# Fitting a minibinder to thioredoxin M4

How can a helical protein grip a surface made largely of loops, where nonpolar side chains lie among exposed backbone groups and scattered charges? It must cover the greasy parts while compensating polar groups for the water they lose. Here a 70-residue minibinder faces that problem on the thioredoxin domain of chloroplastic thioredoxin M4 from Arabidopsis thaliana.

Target: AAAVEVPNLSDSEWQTKVLESDVPVLVEFWAPWCGPCRMIHPIVDQLAKDFAGKFKFYKINTDESPNTANRYGIRSVPTVIIFKGGEKKDSIIGAVPRETLEKTIERFLV

Starting binder: SIVEIIDEILEILDKILSYIGKAEMYYLFRANSDEYSEDERKEYQEMYEKLAEIQWNLNKIKRKLKKMKQ

Here is the predicted structure of the unmutated complex.
């Protein structure tokens, strides 16, 4: 497995990387001032390694990409959203244990 | 000057946000601790979520004020 920090997306990459993805996508909405975001970043990085090929994982900095944050009604960070087939399927508000994220990912595997 | 007033507001916001961040971590840690009942953990989780939303809103205001200085 690749030693990986999950890539950070911009507003301009959203359509192709998330909405047009051929596998389900998990996106973490975050911000530099968010303490709890630092807690889940390594968890998301590890999940990206564990589900490589089956799921794609991205982060998006809400300070730098406000249009996407507005589009999905983000009201706090971290917020994790699952996309499949170009559609939002689920969201998780706040920092949560790895088990919660993993169970959510597993529900949307084909 | 307006710049000085904005700088004073930004300094106060930084202090408030620092304490909100500390309170967030306090409640988040307890919300995930087996030391507390499920009802207690739910209350801690609710407090965390409310503080996170306040933090979100104040950071958006902070960004707008910084742009007004430019």
């Amino acid at each position: 497995a690749a030693a990986v920090e999950v890539p950070n997306l911009s507003d301009s990459e959203w359509q192709t990387k998330v909405l047009e993805s051929d596998v389900p996508v998990l996106v973490e909405f975050w911000a530099p001032w968010c303490g709890p975001c630092r807690m889940i970043h390594p968890i998301v990085d590890q999940l990206a390694k564990d589900f490589a090929g089956k799921f794609k994982f991205y982060k998006i900095n809400t300070d730098e990409s406000p249009n996407t944050a507005n589009r999905y009604g983000i009201r706090s960070v971290p917020t994790v959203i699952i996309f499949k087939g170009g559609e939002k399927k689920d969201s998780i508000i706040g920092a949560v244990p790895r088990e919660t994220l993993e169970k959510t990912i597993e529900r949307f595997l084909v | 000057s307006i710049v000085e007033i904005i700088d004073e507001i930004l300094e106060i916001l930084d202090k408030i946000l620092s304490y909100i961040g500390k309170a967030e971590m306090y409640y988040l840690f307890r919300a995930n601790s087996d030391e507390y009942s499920e009802d207690e953990r739910k209350e801690y989780q609710e407090m965390y979520e409310k503080l996170a939303e306040i933090q979100w809103n104040l950071n958006k205001i902070k960004r707008k004020l910084k742009k007004m200085k430019q």

All structures and binding outcomes here are computed, and none has been measured. Each mutant edits the current lead, the best binder so far, beginning with the starting design.

## R63A

Q: Is R63A, in the binder's second helix, a predicted upgrade or downgrade?

A: Neither; it is a sideways move. Binder R63 forms a salt bridge with target D63 and hydrogen-bonds to its backbone. Alanine makes no lasting contact, but binder K60 picks up a salt bridge to D63, which may compensate.

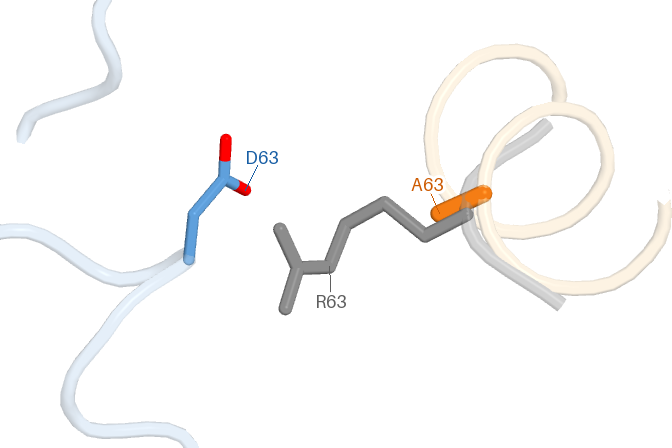
R63A beside target D63, with the old side chain gray, the new one orange and target residues blue. Each close-up shows one of several predicted models, with close polar atoms joined by dashes; the discussion ignores those that don't recur across predictions.

## R63H

Q: Should the R63H mutant bind worse than the current lead?

A: No, predicted binding is about the same. Histidine also loses hold of target D63, and this time no replacement bridge appears. The charge pair may simply be worth little, as is common where water competes.

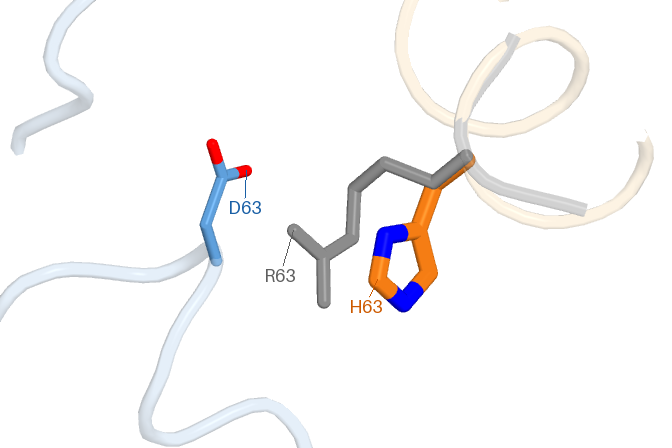
R63H beside target D63.

## L28G

Q: Does L28G, in the first helix, help or harm binding?

A: It harms predicted binding. Leucine rests against target P36, M39 and A95, contacts that glycine cannot keep. Binder Y48 also loses its hydrogen bond to target A95, while binder Q45 and E49 gain contacts with target I93. Lost nonpolar cover and glycine's tendency to loosen helices could both contribute.

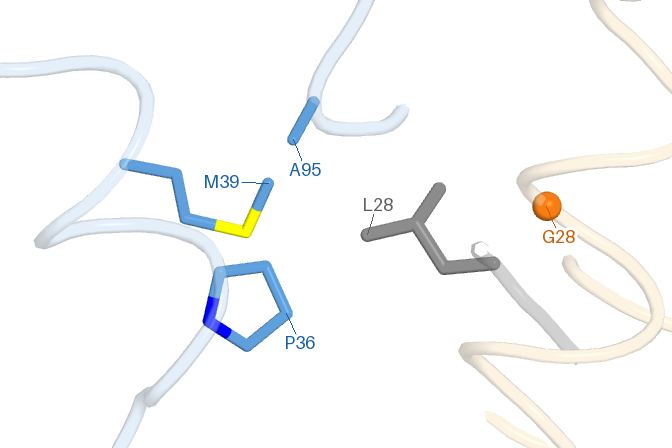
L28G with target P36, M39 and A95.

## W56Q

Q: Could W56Q, in the second helix, boost binding?

A: No, predicted binding falls sharply. Tryptophan nestles among target W33, T62, I74, R75, S76 and V77. With glutamine, the binder cannot be placed reliably on the target. A smaller, polar side chain probably fills this hollow poorly.

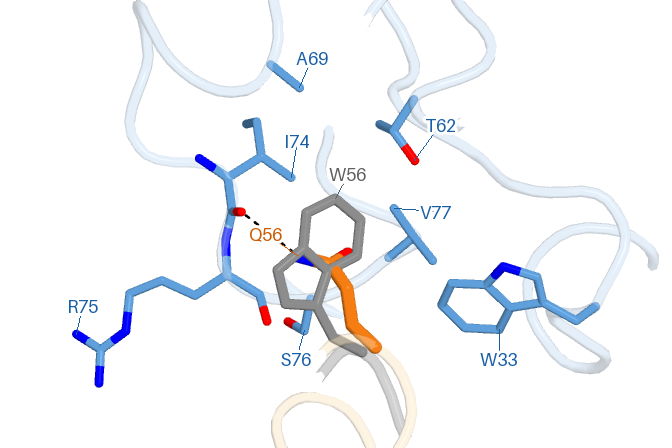
W56Q with target W33, T62, A69 and I74 through V77.

## L28Y

Q: Is L28Y an upgrade or a downgrade for binding?

A: Neither, by prediction. Tyrosine keeps leucine's contacts with target M39 and A95 but gives up P36, which binder E24 now meets. Binder M25 and Q55 also add contacts. Set beside glycine, this suggests that position 28 needs nonpolar bulk more than an exact shape.

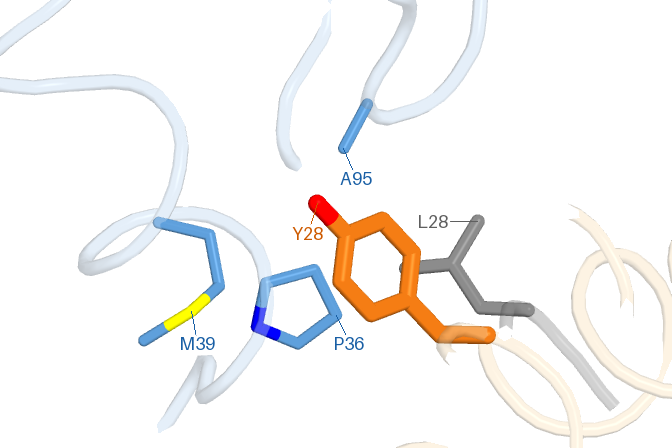
L28Y with target P36, M39 and A95.

## Q45F

Q: In deciding what to keep, should we expect Q45F to bind worse than the current lead?

A: No, it is predicted to bind better. Glutamine at this second-helix position has no persistent partner, whereas phenylalanine lies against target G94 and A95. Such small residues leave the loop backbone accessible, plausibly offering the ring a flat resting place. Q45F is carried forward.

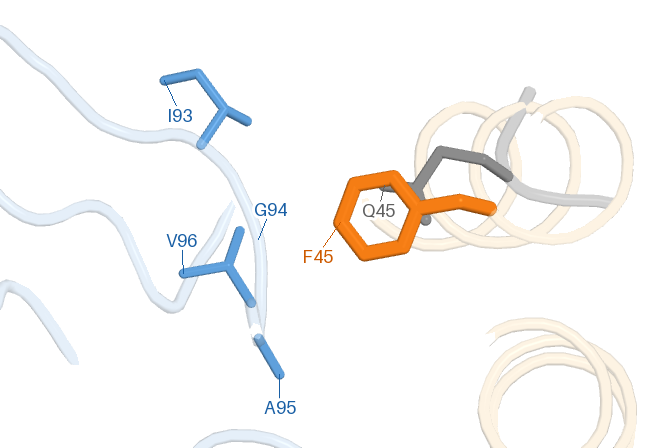
Q45F with target I93, G94, A95 and V96.

## Q55R

Q: Put plainly, does Q55R help or harm?

A: It harms predicted binding severely. Glutamine, on the second helix, leans on target W33. Arginine keeps that contact and adds a hydrogen bond to the W33 backbone, so the contacts do not explain the loss. Confining a long, charged side chain may be costly.

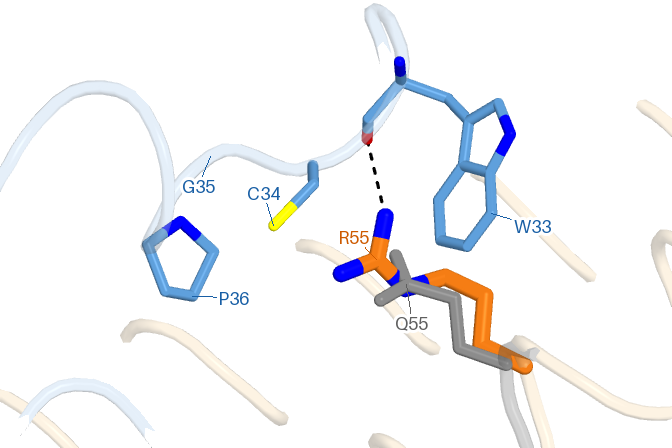
Q55R with target W33, C34, G35 and P36.

## E49L

Q: Could E49L strengthen binding?

A: Yes, predicted binding improves. Glutamate, one helical turn from binder F45, only grazes target I93, while leucine settles against it. Matching two hydrocarbon side chains likely outweighs the contact that F45 loses with target G94. E49L joins Q45F in the current lead.

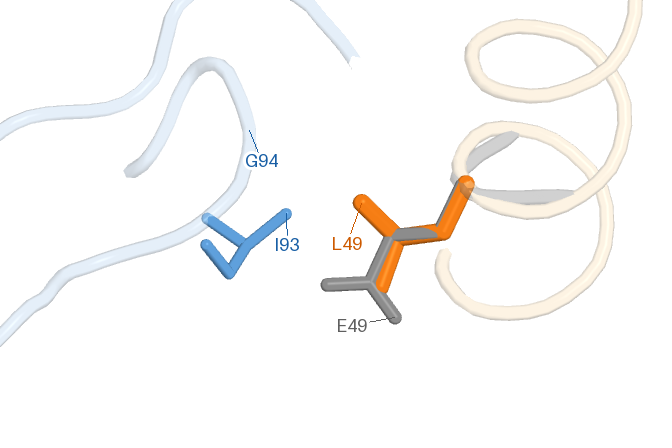
E49L with target I93 and G94.

## N59H

Q: Is N59H a step up or down?

A: Neither; modelled binding stays level. Both side chains reach target W33 from the second helix, so the ring finds no new partner. Binder R63 loses its backbone hydrogen bond and close packing with target D63, again with no evident penalty.

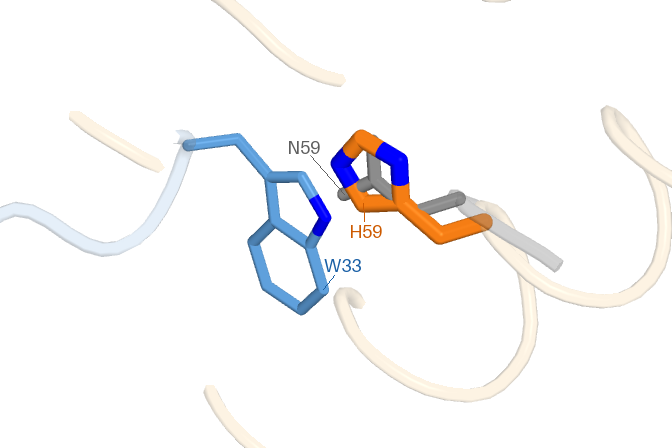
N59H beside target W33.

## Y48N

Q: Should Y48N bind worse than the current lead?

A: No, it is expected to bind about as well. This second-helix tyrosine covers target P36 and G94 and hydrogen-bonds to the A95 backbone, whereas asparagine merely brushes P36. The first helix may make up the difference, as binder E24, M25 and L28 gain contacts with target P36, G35 and A95, respectively.

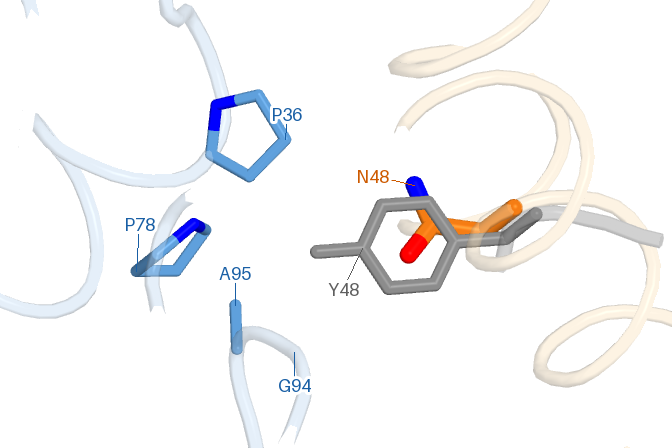
Y48N with target P36, P78, G94 and A95.

## R63K

Q: Does R63K help or harm the binder?

A: Neither, really, in the prediction. Lysine retains the positive charge but scarcely reaches target D63. As with alanine and histidine, arginine's contacts appear dispensable.

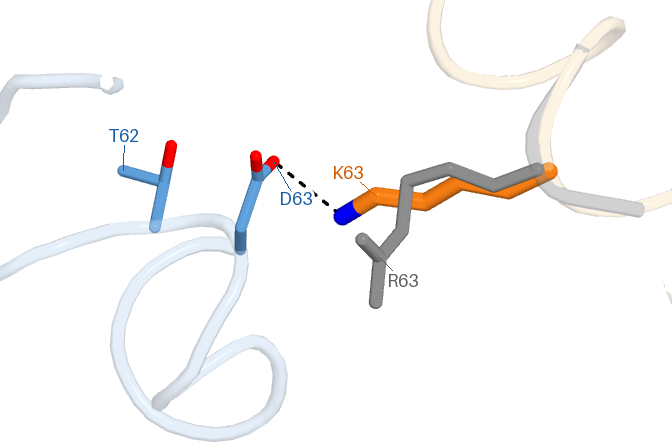
R63K with target T62 and D63.

## N32Y

Q: Could N32Y, in the first helix, raise affinity?

A: No, computed affinity stays level. Asparagine skims target P97, while tyrosine presses against it and hydrogen-bonds to the target's A95 backbone. Binder L28 also gains contact with A95. These additions bring no clear benefit, for reasons the contacts do not reveal.

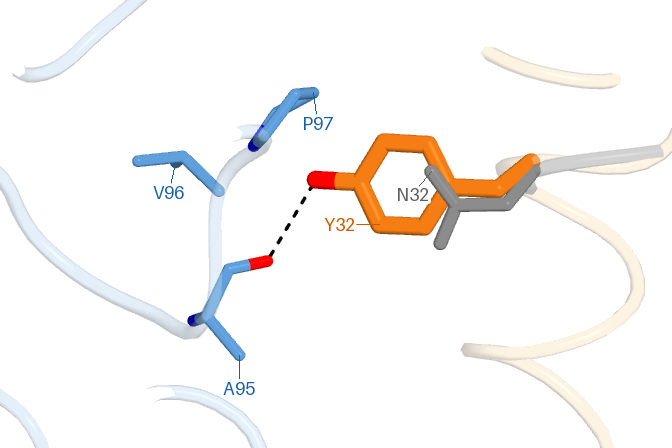
N32Y with target A95, V96 and P97.

## A52F

Q: Is A52F an upgrade or a downgrade?

A: A large predicted downgrade. This second-helix alanine sits just within reach of target R75, S76 and V77. With phenylalanine, no trustworthy bound arrangement emerges. The likely reason is crowding: a gap that accepts a methyl group may have no room for a ring.

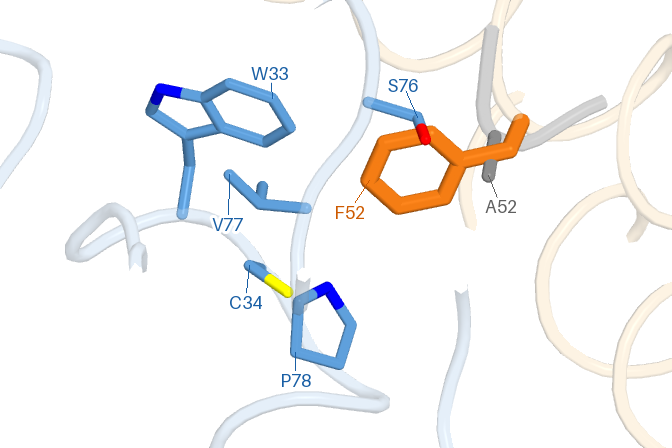
A52F with target W33, C34, S76, V77 and P78.

## S33D

Q: Should we expect S33D to weaken binding?

A: No, it is predicted to roughly match the current lead. Neither serine nor aspartate in this binder loop holds a contact with the target, so the added charge probably stays in water. Binder L28 gains contact with target A95, to no apparent effect.

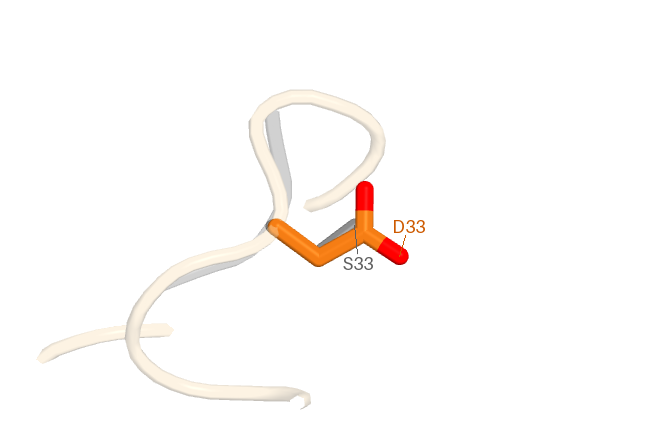
S33D, with no target residue near enough to be drawn.

## W56F

Q: Does W56F help or harm binding?

A: Neither, as modelled. Phenylalanine keeps the contacts with target W33, T62 and I74 through V77. It lacks the hydrogen bond that tryptophan makes to the I74 backbone in the current lead, suggesting that filling the hollow matters more.

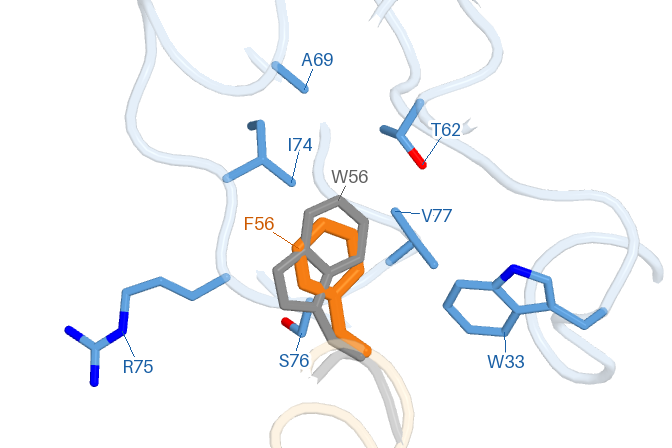
W56F with target W33, T62, A69 and I74 through V77.

## W56M

Q: Could W56M boost binding?

A: No, predicted binding holds steady. Methionine meets the same target residues as tryptophan, without the hydrogen bond to I74. Taken with phenylalanine and the earlier glutamine mutant, this points to a need for nonpolar bulk, aromatic or not.

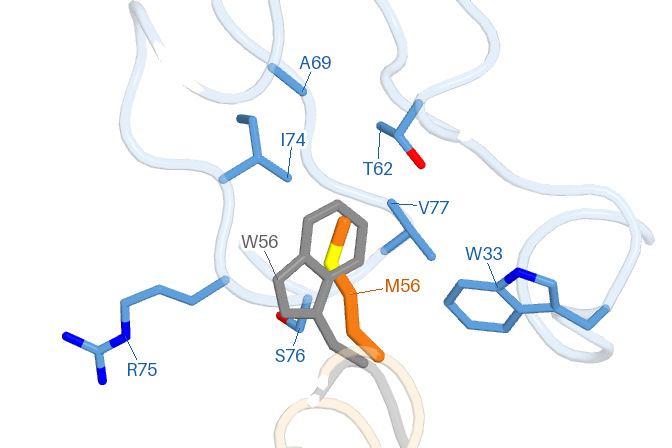
W56M with target W33, T62, A69 and I74 through V77.

## What this target wants

The best design carries Q45F and E49L. It is predicted to bind far better than the start, with a confidently modelled interface.

Final binder: SIVEIIDEILEILDKILSYIGKAEMYYLFRANSDEYSEDERKEYFEMYLKLAEIQWNLNKIKRKLKKMKQ

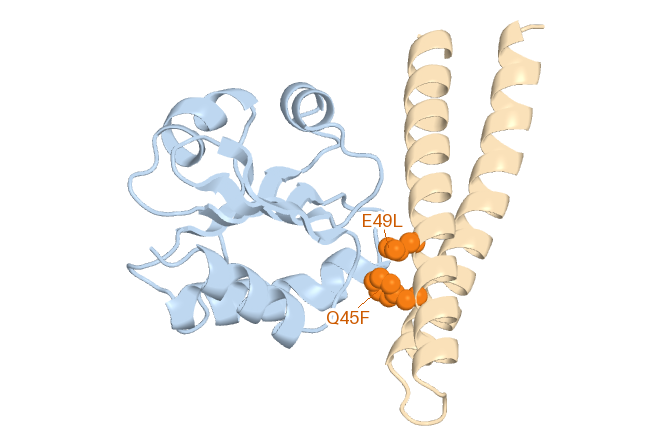
The final complex, with the target pale blue, the binder pale orange and the Q45F and E49L side chains as orange spheres.

The predictions favor a large nonpolar side chain at binder position 56, between target W33 and the I74 to V77 loop; tryptophan, phenylalanine and methionine all serve. They also favor leucine or tyrosine at 28 against target M39, leucine at 49 against target I93, and phenylalanine at 45, although that ring is not among the final design's steady contacts.

Binder M25 covers target P36 and M39, and binder E53 pairs with target R75, but neither is tested by an edit. Binder positions 32, 33, 48, 59 and 63 tolerate the substitutions tried, and an extra hydrogen bond is no assurance of better predicted binding.

The predictions disfavor glycine at binder position 28, a bulky ring at 52, arginine at 55 and polar glutamine at 56. They favor keeping the binder's small A52 and neutral Q55, and adding nonpolar contact along target I93 to A95.